Target, a CdiI immunity protein domain-containing protein from an unclassified Bradyrhizobium: MGRTGQRQMKPIDPIQYPLFNRMVVGLFQGVGRSFSSEDQLPAFLLEFFHESEIERLLTELQQIASKNLSDREWEKFWYRGPAYSFPKNAESSNRLVRLVVKEILDRRTRKAG

Starting design, a 90-residue minibinder: SEEIERERKELKEKLKKKIEELLTGIQQDGAGVAVTYNPKENTIDVYLIGLDDYVDEFKKVIDDFAKEKGFGPIVVEDINPVIKIYFKLN

Predicted starting complex, target first:
């Protein structure tokens, strides 16, 4: 009865992208009730990170963005992960990544000013 | 308004500072804590990731903070995989 597991391709490997994989745990069931508007989601997700982790997170996000993952690749990631309230396709998934990157960079501008 | 919103955000930042102090001694790659002010529900919310072994310690710190500020009781919700601890602002 024991069936051999087949090695699965993981385009966003939690060993290589541990901070991103933590971030998406923040997309728990009902997360939309945690803020008053959808444009606050990136800032909400960043609350799970200490300031000392932000540079590492940014690196992971930029590497993930550069992969240009397809609808199918994103679907496999979301379907197998812990997130419940996840983007529906590659366009919205990549947008979430870009919006979190933008929030990080915007925060740096506010600190520098 | 604006004064009330500022006070709510200041409360959130004070709690966040206490939470960060508690996290200082915890070294786990998957661990994270979010502290947010939720104006829709009028609550201060704390979300724990990867800290199941420390929930009681976080509960005590948050409960003490809330009581000191004249708020409470805290409510604990298990929204696997996160644990949410919050209290109502009045």
């Amino acid at each position: 009865m024991g069936r051999t597991g087949q090695r699965q391709m993981k385009p966003i490997d939690p060993i290589q992208y541990p901070l991103f994989n933590r971030m998406v745990v923040g997309l728990f069931q009902g997360v939309g009730r945690s803020f008053s508007s959808e444009d606050q989601l990136p800032a909400f997700l960043l609350e799970f990170f200490h300031e000392s982790e932000i540079e590492r997170l940014l690196t992971e996000l930029q590497q993930i963005a550069s992969k240009n993952l397809s609808d199918r690749e994103w679907e496999k990631f979301w379907y197998r992960g812990p997130a419940y309230s996840f983007p529906k396709n590659a366009e919205s998934s990549n947008r979430l990544v870009r919006l979190v990157v933008k929030e990080i960079l915007d925060r740096r501008t506010r600190k520098a000013g | 308004s604006e004064e009330i919103e500022r006070e709510r955000k200041e409360l959130k930042e004070k709690l966040k500072k206490k939470i960060e102090e508690l996290l200082t001694g915890i070294q786990q790659d998957g661990a994270g804590v979010a502290v947010t002010y939720n104006p829709k529900e009028n609550t201060i919310d704390v979300y724990l990731i990867g800290l199941d072994d420390y929930v009681d310690e976080f509960k005590k710190v948050i409960d003490d903070f809330a009581k000191e500020k004249g708020f409470g009781p805290i409510v604990v919700e298990d929204i696997n995989p996160v644990i949410k601890i919050y209290f109502k602002l009045n």

The target site combines hydrophobic residues (Val25, Phe28, Phe44, Phe48, Tyr84) with polar ones (Arg22, Ser34, Glu47, His50). Below, mutated residues belong to the binder and their contact partners to the target. All structures and binding effects are computational estimates, untested by experiment. The starting design is the first lead.

## Mutant 1

K16R alters a helical lysine salt-bridged to Glu47, and V82R a strand valine resting on Phe28. The changes are predicted to hurt binding severely. No reliable complex emerges; placing a charge against Phe28 is one plausible cause.

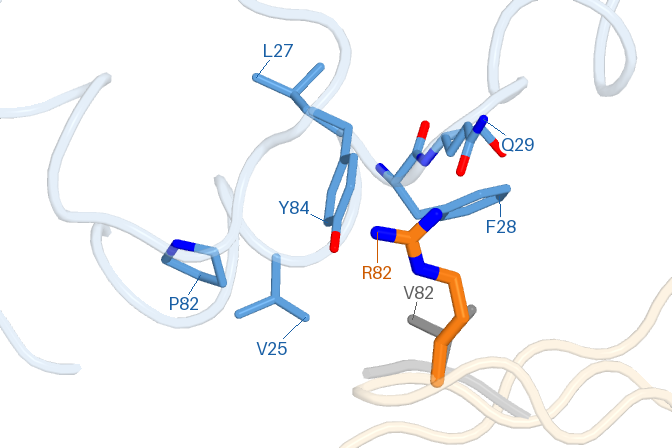
V82R, overlaid on the earlier pose, near target Val25, Phe28 and Tyr84 (old side chain gray, new orange, target residues blue). Here and below, any dashes link polar atoms that lie close in one sampled model; the discussion ignores those that don't recur across predictions.

## Mutant 2

V35L, K40E and I49F replace a valine grazing Glu47, a lysine with no stable partner, and an isoleucine packed against Val25 and Phe48. The set is predicted to be highly unfavorable. The binder's placement becomes uncertain, perhaps because phenylalanine is too bulky at position 49.

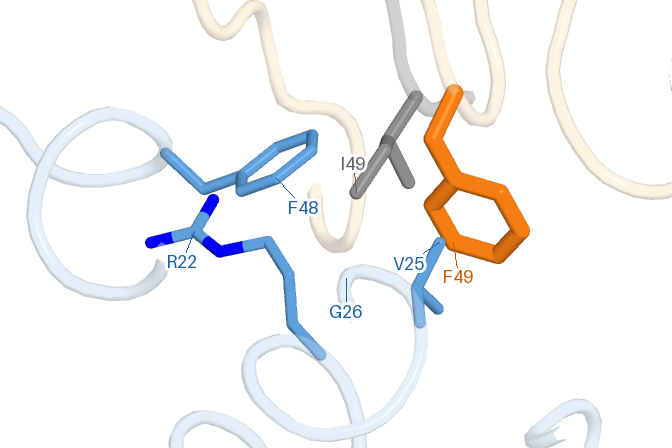
I49F with target Arg22, Val25 and Phe48.

## Mutant 3

K12P replaces a helical lysine that brushes Glu47, and N38Y an asparagine hydrogen-bonded to the Arg33 backbone. Swapping these in is expected to leave a weaker binder. Tyr38 lies against Ser34 and Phe35, but binder Thr36 leaves Phe44 and binder Tyr47 loses its hydrogen bond to Ser34. Proline may also distort the first helix.

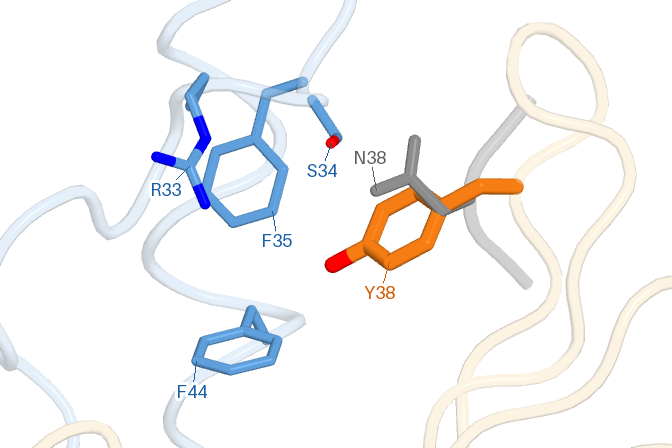
N38Y with target Arg33, Ser34 and Phe35.

## Mutant 4

K16F, G32Y and Y47L replace the Glu47 salt-bridge partner, a glycine skimming Arg22 and Phe48, and a tyrosine that contacts Phe28, Phe44, Phe48 and Ser34. Relative to the current lead, predicted binding deteriorates sharply. No credible pose remains. The lost charge, crowding at position 32 and the missing ring at position 47 could each contribute.

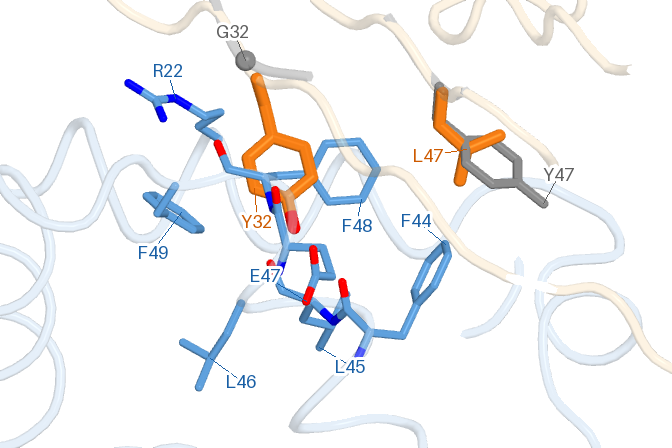
Y47L and G32Y, overlaid on the earlier pose, near target Arg22, Phe44 and Phe48.

## Mutant 5

I19A shortens a helical residue with no lasting target contact, while T36V alters a threonine lying against Phe44 and Glu47. This mutant is modeled to bind more tightly and becomes the current lead. Val36 keeps both partners, and a methyl replacing the hydroxyl probably suits Phe44, though neither mutation is isolated. Binder Arg8 and Lys12 take over from Lys16 in pairing with Glu47, and binder Asn38 releases Arg33.

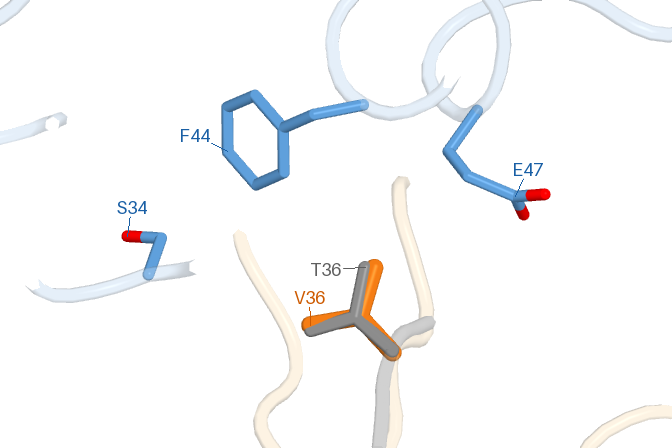
T36V with target Ser34, Phe44 and Glu47.

## Mutant 6

G30A alters a loop glycine grazing Arg22, V75T a noncontacting valine, and N80F an asparagine that packs against and hydrogen-bonds to Tyr84. Carrying these, the binder is expected to attach more firmly, and all three are kept. Phe80 only brushes Tyr84 here. Binder Lys16 regains Glu47 as Arg8 lets go, and binder Glu20 replaces Lys16 against His50. Alanine might stiffen the loop, but the source of the gain is unclear.

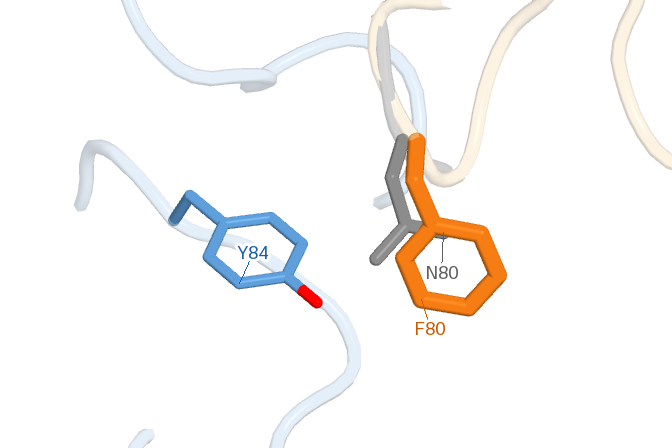
N80F with target Tyr84.

## Mutant 7

A31V enlarges a residue whose backbone hydrogen-bonds to Arg22; I49L reshapes the side chain against Arg22, Val25 and Phe48. The changes are predicted to hurt binding. Both positions keep their partners, so the contacts offer no explanation, although leucine generally suits a strand less well than isoleucine.

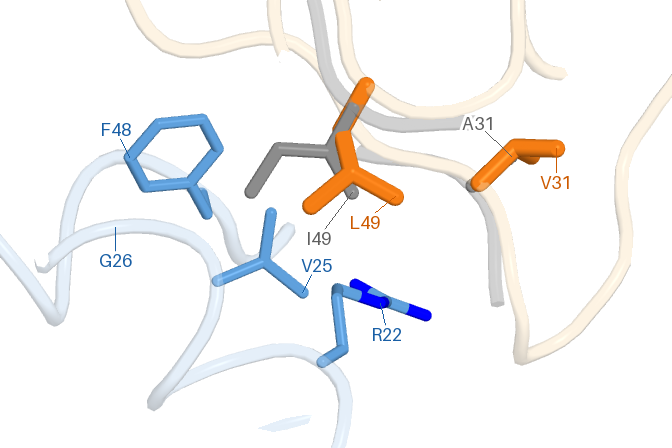
I49L and A31V with target Arg22, Val25 and Phe48.

## Mutant 8

Y47F removes the hydroxyl that bonds to Ser34, and P81G a loop proline resting on Val25. The pair is predicted to be about neutral and is not kept. Phe47 retains Phe28, Phe44 and Phe48, suggesting that the ring matters more than the hydroxyl. Gly81 loses Val25, perhaps offset by binder Lys40, Ile79 and Phe80 reaching Arg33, Phe28 and Gln29, respectively.

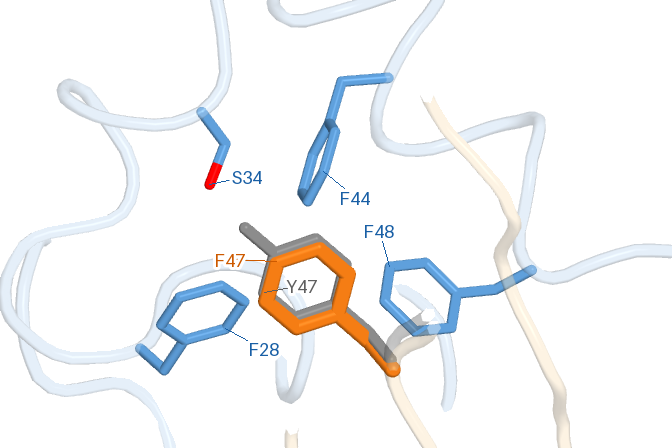
Y47F with target Phe28, Ser34, Phe44 and Phe48.

## Mutant 9

Q28S shortens a loop glutamine at the fringe of Arg22, and A31Q lengthens the residue whose backbone bonds to it. Swapping these in is expected to give a stronger binder, which becomes the current lead. Contacts are unchanged and leave the gain unexplained.

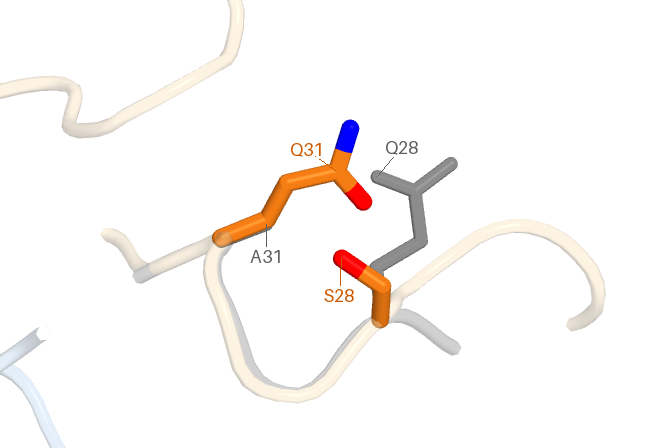
A31Q and Q28S, with no target residue close enough to draw.

## Mutant 10

E5I, V61I and K88F alter residues that make no sustained target contact. Predicted binding is essentially unchanged, and the current lead stays. The new side chains also stay off the target, which probably explains the indifference, although binder Phe80 loses the packing on Tyr84 that it has in the lead.

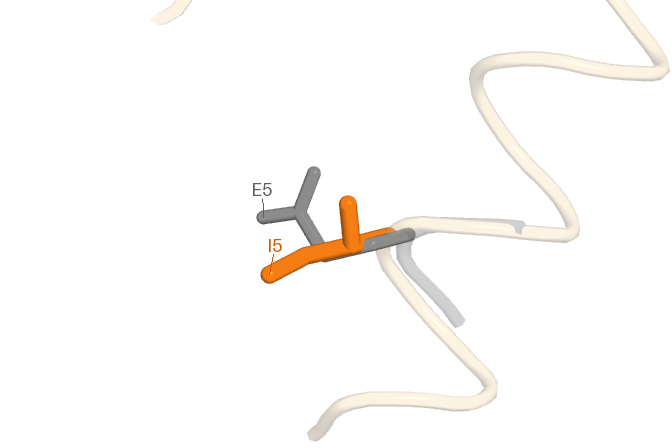
E5I, with no target residue close enough to draw.

## Mutant 11

Q31A restores alanine where the backbone bonds to Arg22, while D63S and F71K alter noncontacting residues. This mutant is modeled to bind much like the current lead, which stands. The backbone bond survives, though binder Ile49 slips off Arg22. The Gln31 side chain thus appears dispensable, hinting that Q28S contributed to the earlier gain.

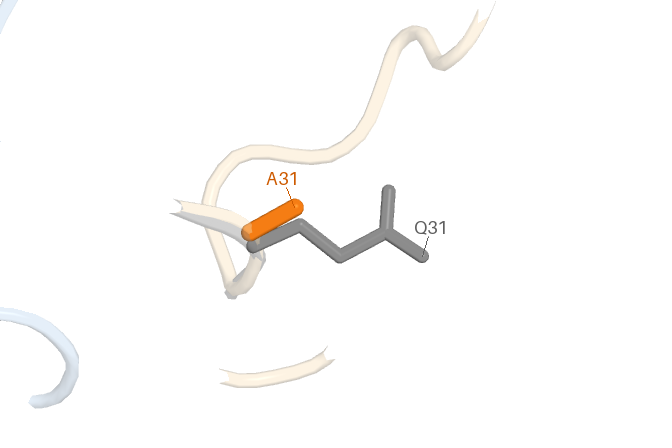
Q31A, with no target residue close enough to draw.

## Mutant 12

I49N replaces the isoleucine against Arg22, Val25 and Phe48, and P81V the proline against Val25 and Tyr84. Carrying both, the binder is expected to attach far less firmly. Asn49 hydrogen-bonds to the Arg22 backbone, Val81 trades Tyr84 for Phe28, and binder Phe80 also leaves Tyr84. The new bond probably cannot repay burying a polar amide against Val25 and Phe48.

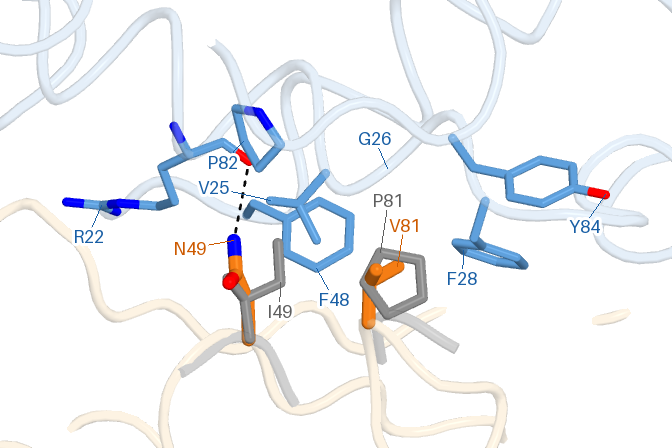
I49N and P81V with target Arg22, Val25, Phe28, Phe48 and Tyr84.

## Mutant 13

I49F enlarges the same isoleucine, and F80I removes the ring resting on Tyr84. The changes are predicted to hurt binding greatly. Phe49 keeps Arg22 and Val25 but loses Phe48, while Ile80 merely grazes Phe28. Together with mutant 2, this suggests that a ring fits position 49 poorly.

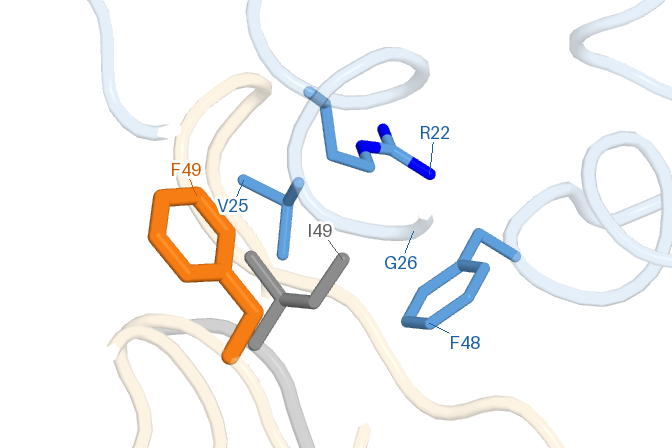
I49F with target Arg22, Val25 and Phe48.

## Mutant 14

Q27R alters a glutamine skimming Arg22 and Glu53, Q31L the residue backbone-bonded to Arg22, and P81E the proline on Val25 and Tyr84. The set is predicted to be strongly unfavorable. Leu31 keeps its bond, but Arg27 and Glu81 find no stable partner. Binder Arg8 replaces Lys16 at Glu47, and binder Lys40 releases the Phe35 backbone. Since glycine was tolerated at position 81, a charge beside hydrophobic residues may cost more than the lost packing.

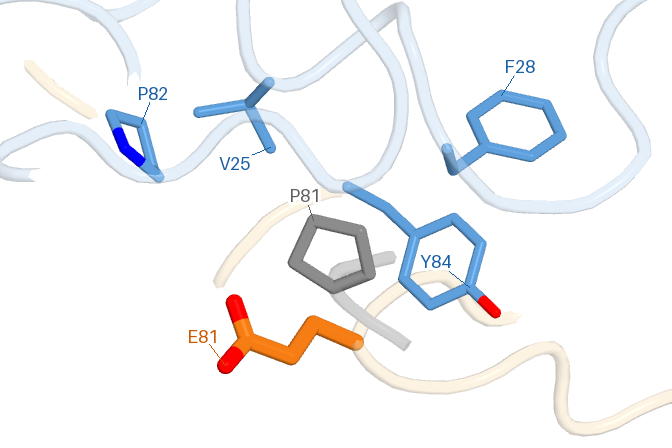
P81E with target Val25, Phe28 and Tyr84.

## Mutant 15

F80M replaces the ring on Tyr84, and V82L the valine on Phe28. Swapping these in is expected to leave a comparable binder, so neither is kept. Leu82 now spans Val25, Phe28 and Phe48, whereas Met80 only brushes Phe28 and Tyr84; the gain and loss may cancel.

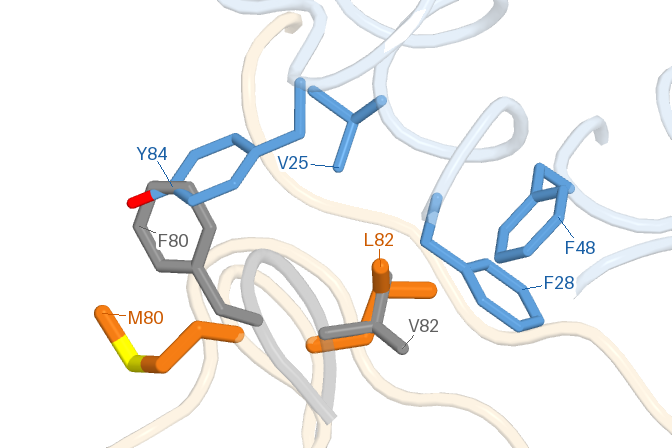
V82L and F80M with target Val25, Phe28, Phe48 and Tyr84.

## Mutant 16

E20M replaces a glutamate lying against His50, and P39I a proline grazing Ser36. Predicted binding stays about the same, and the current lead is retained. Both contacts persist, suggesting that His50 does not need an acidic partner.

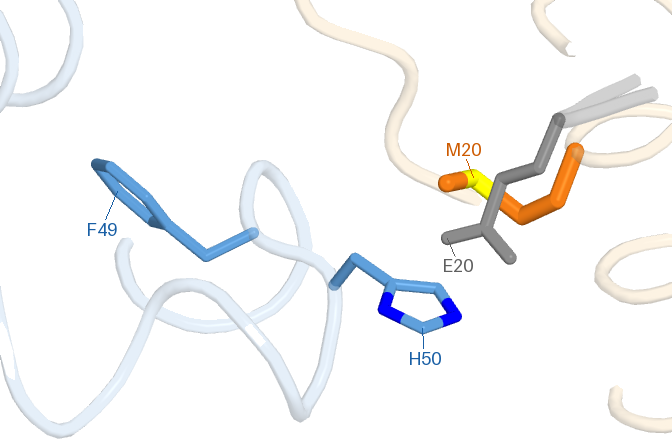
E20M with target Phe49 and His50.

## Final design

The best design is mutant 9, carrying I19A, Q28S, G30A, A31Q, T36V, V75T and N80F: SEEIERERKELKEKLKKKAEELLTGIQSDAQGVAVVYNPKENTIDVYLIGLDDYVDEFKKVIDDFAKEKGFGPITVEDIFPVIKIYFKLN

Its interface is modeled with confidence, and its predicted binding far exceeds that of the starting design.

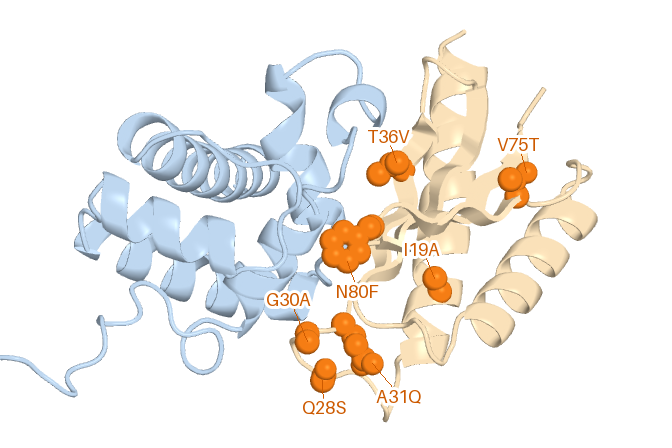
The final complex, with the target pale blue, the binder pale orange and side chains differing from the start as orange spheres.

The predictions favor a hydrophobic strand face over target Val25, Phe28, Phe44 and Phe48. On the binder, this means an aromatic ring at position 47, isoleucine at 49, valine at 36, and valine or leucine at 82, with Phe80 and Pro81 near target Tyr84. Around this core, binder Lys12 and Lys16 pair with target Glu47, the backbones of binder residues 29 and 31 hydrogen-bond to target Arg22, and binder Asp29 forms a salt bridge with target Arg56.

The models disfavor aromatic or polar residues at binder position 49, charges at 81 or 82, and proline within the first helix. Because every mutant combines mutations, these preferences remain inferences.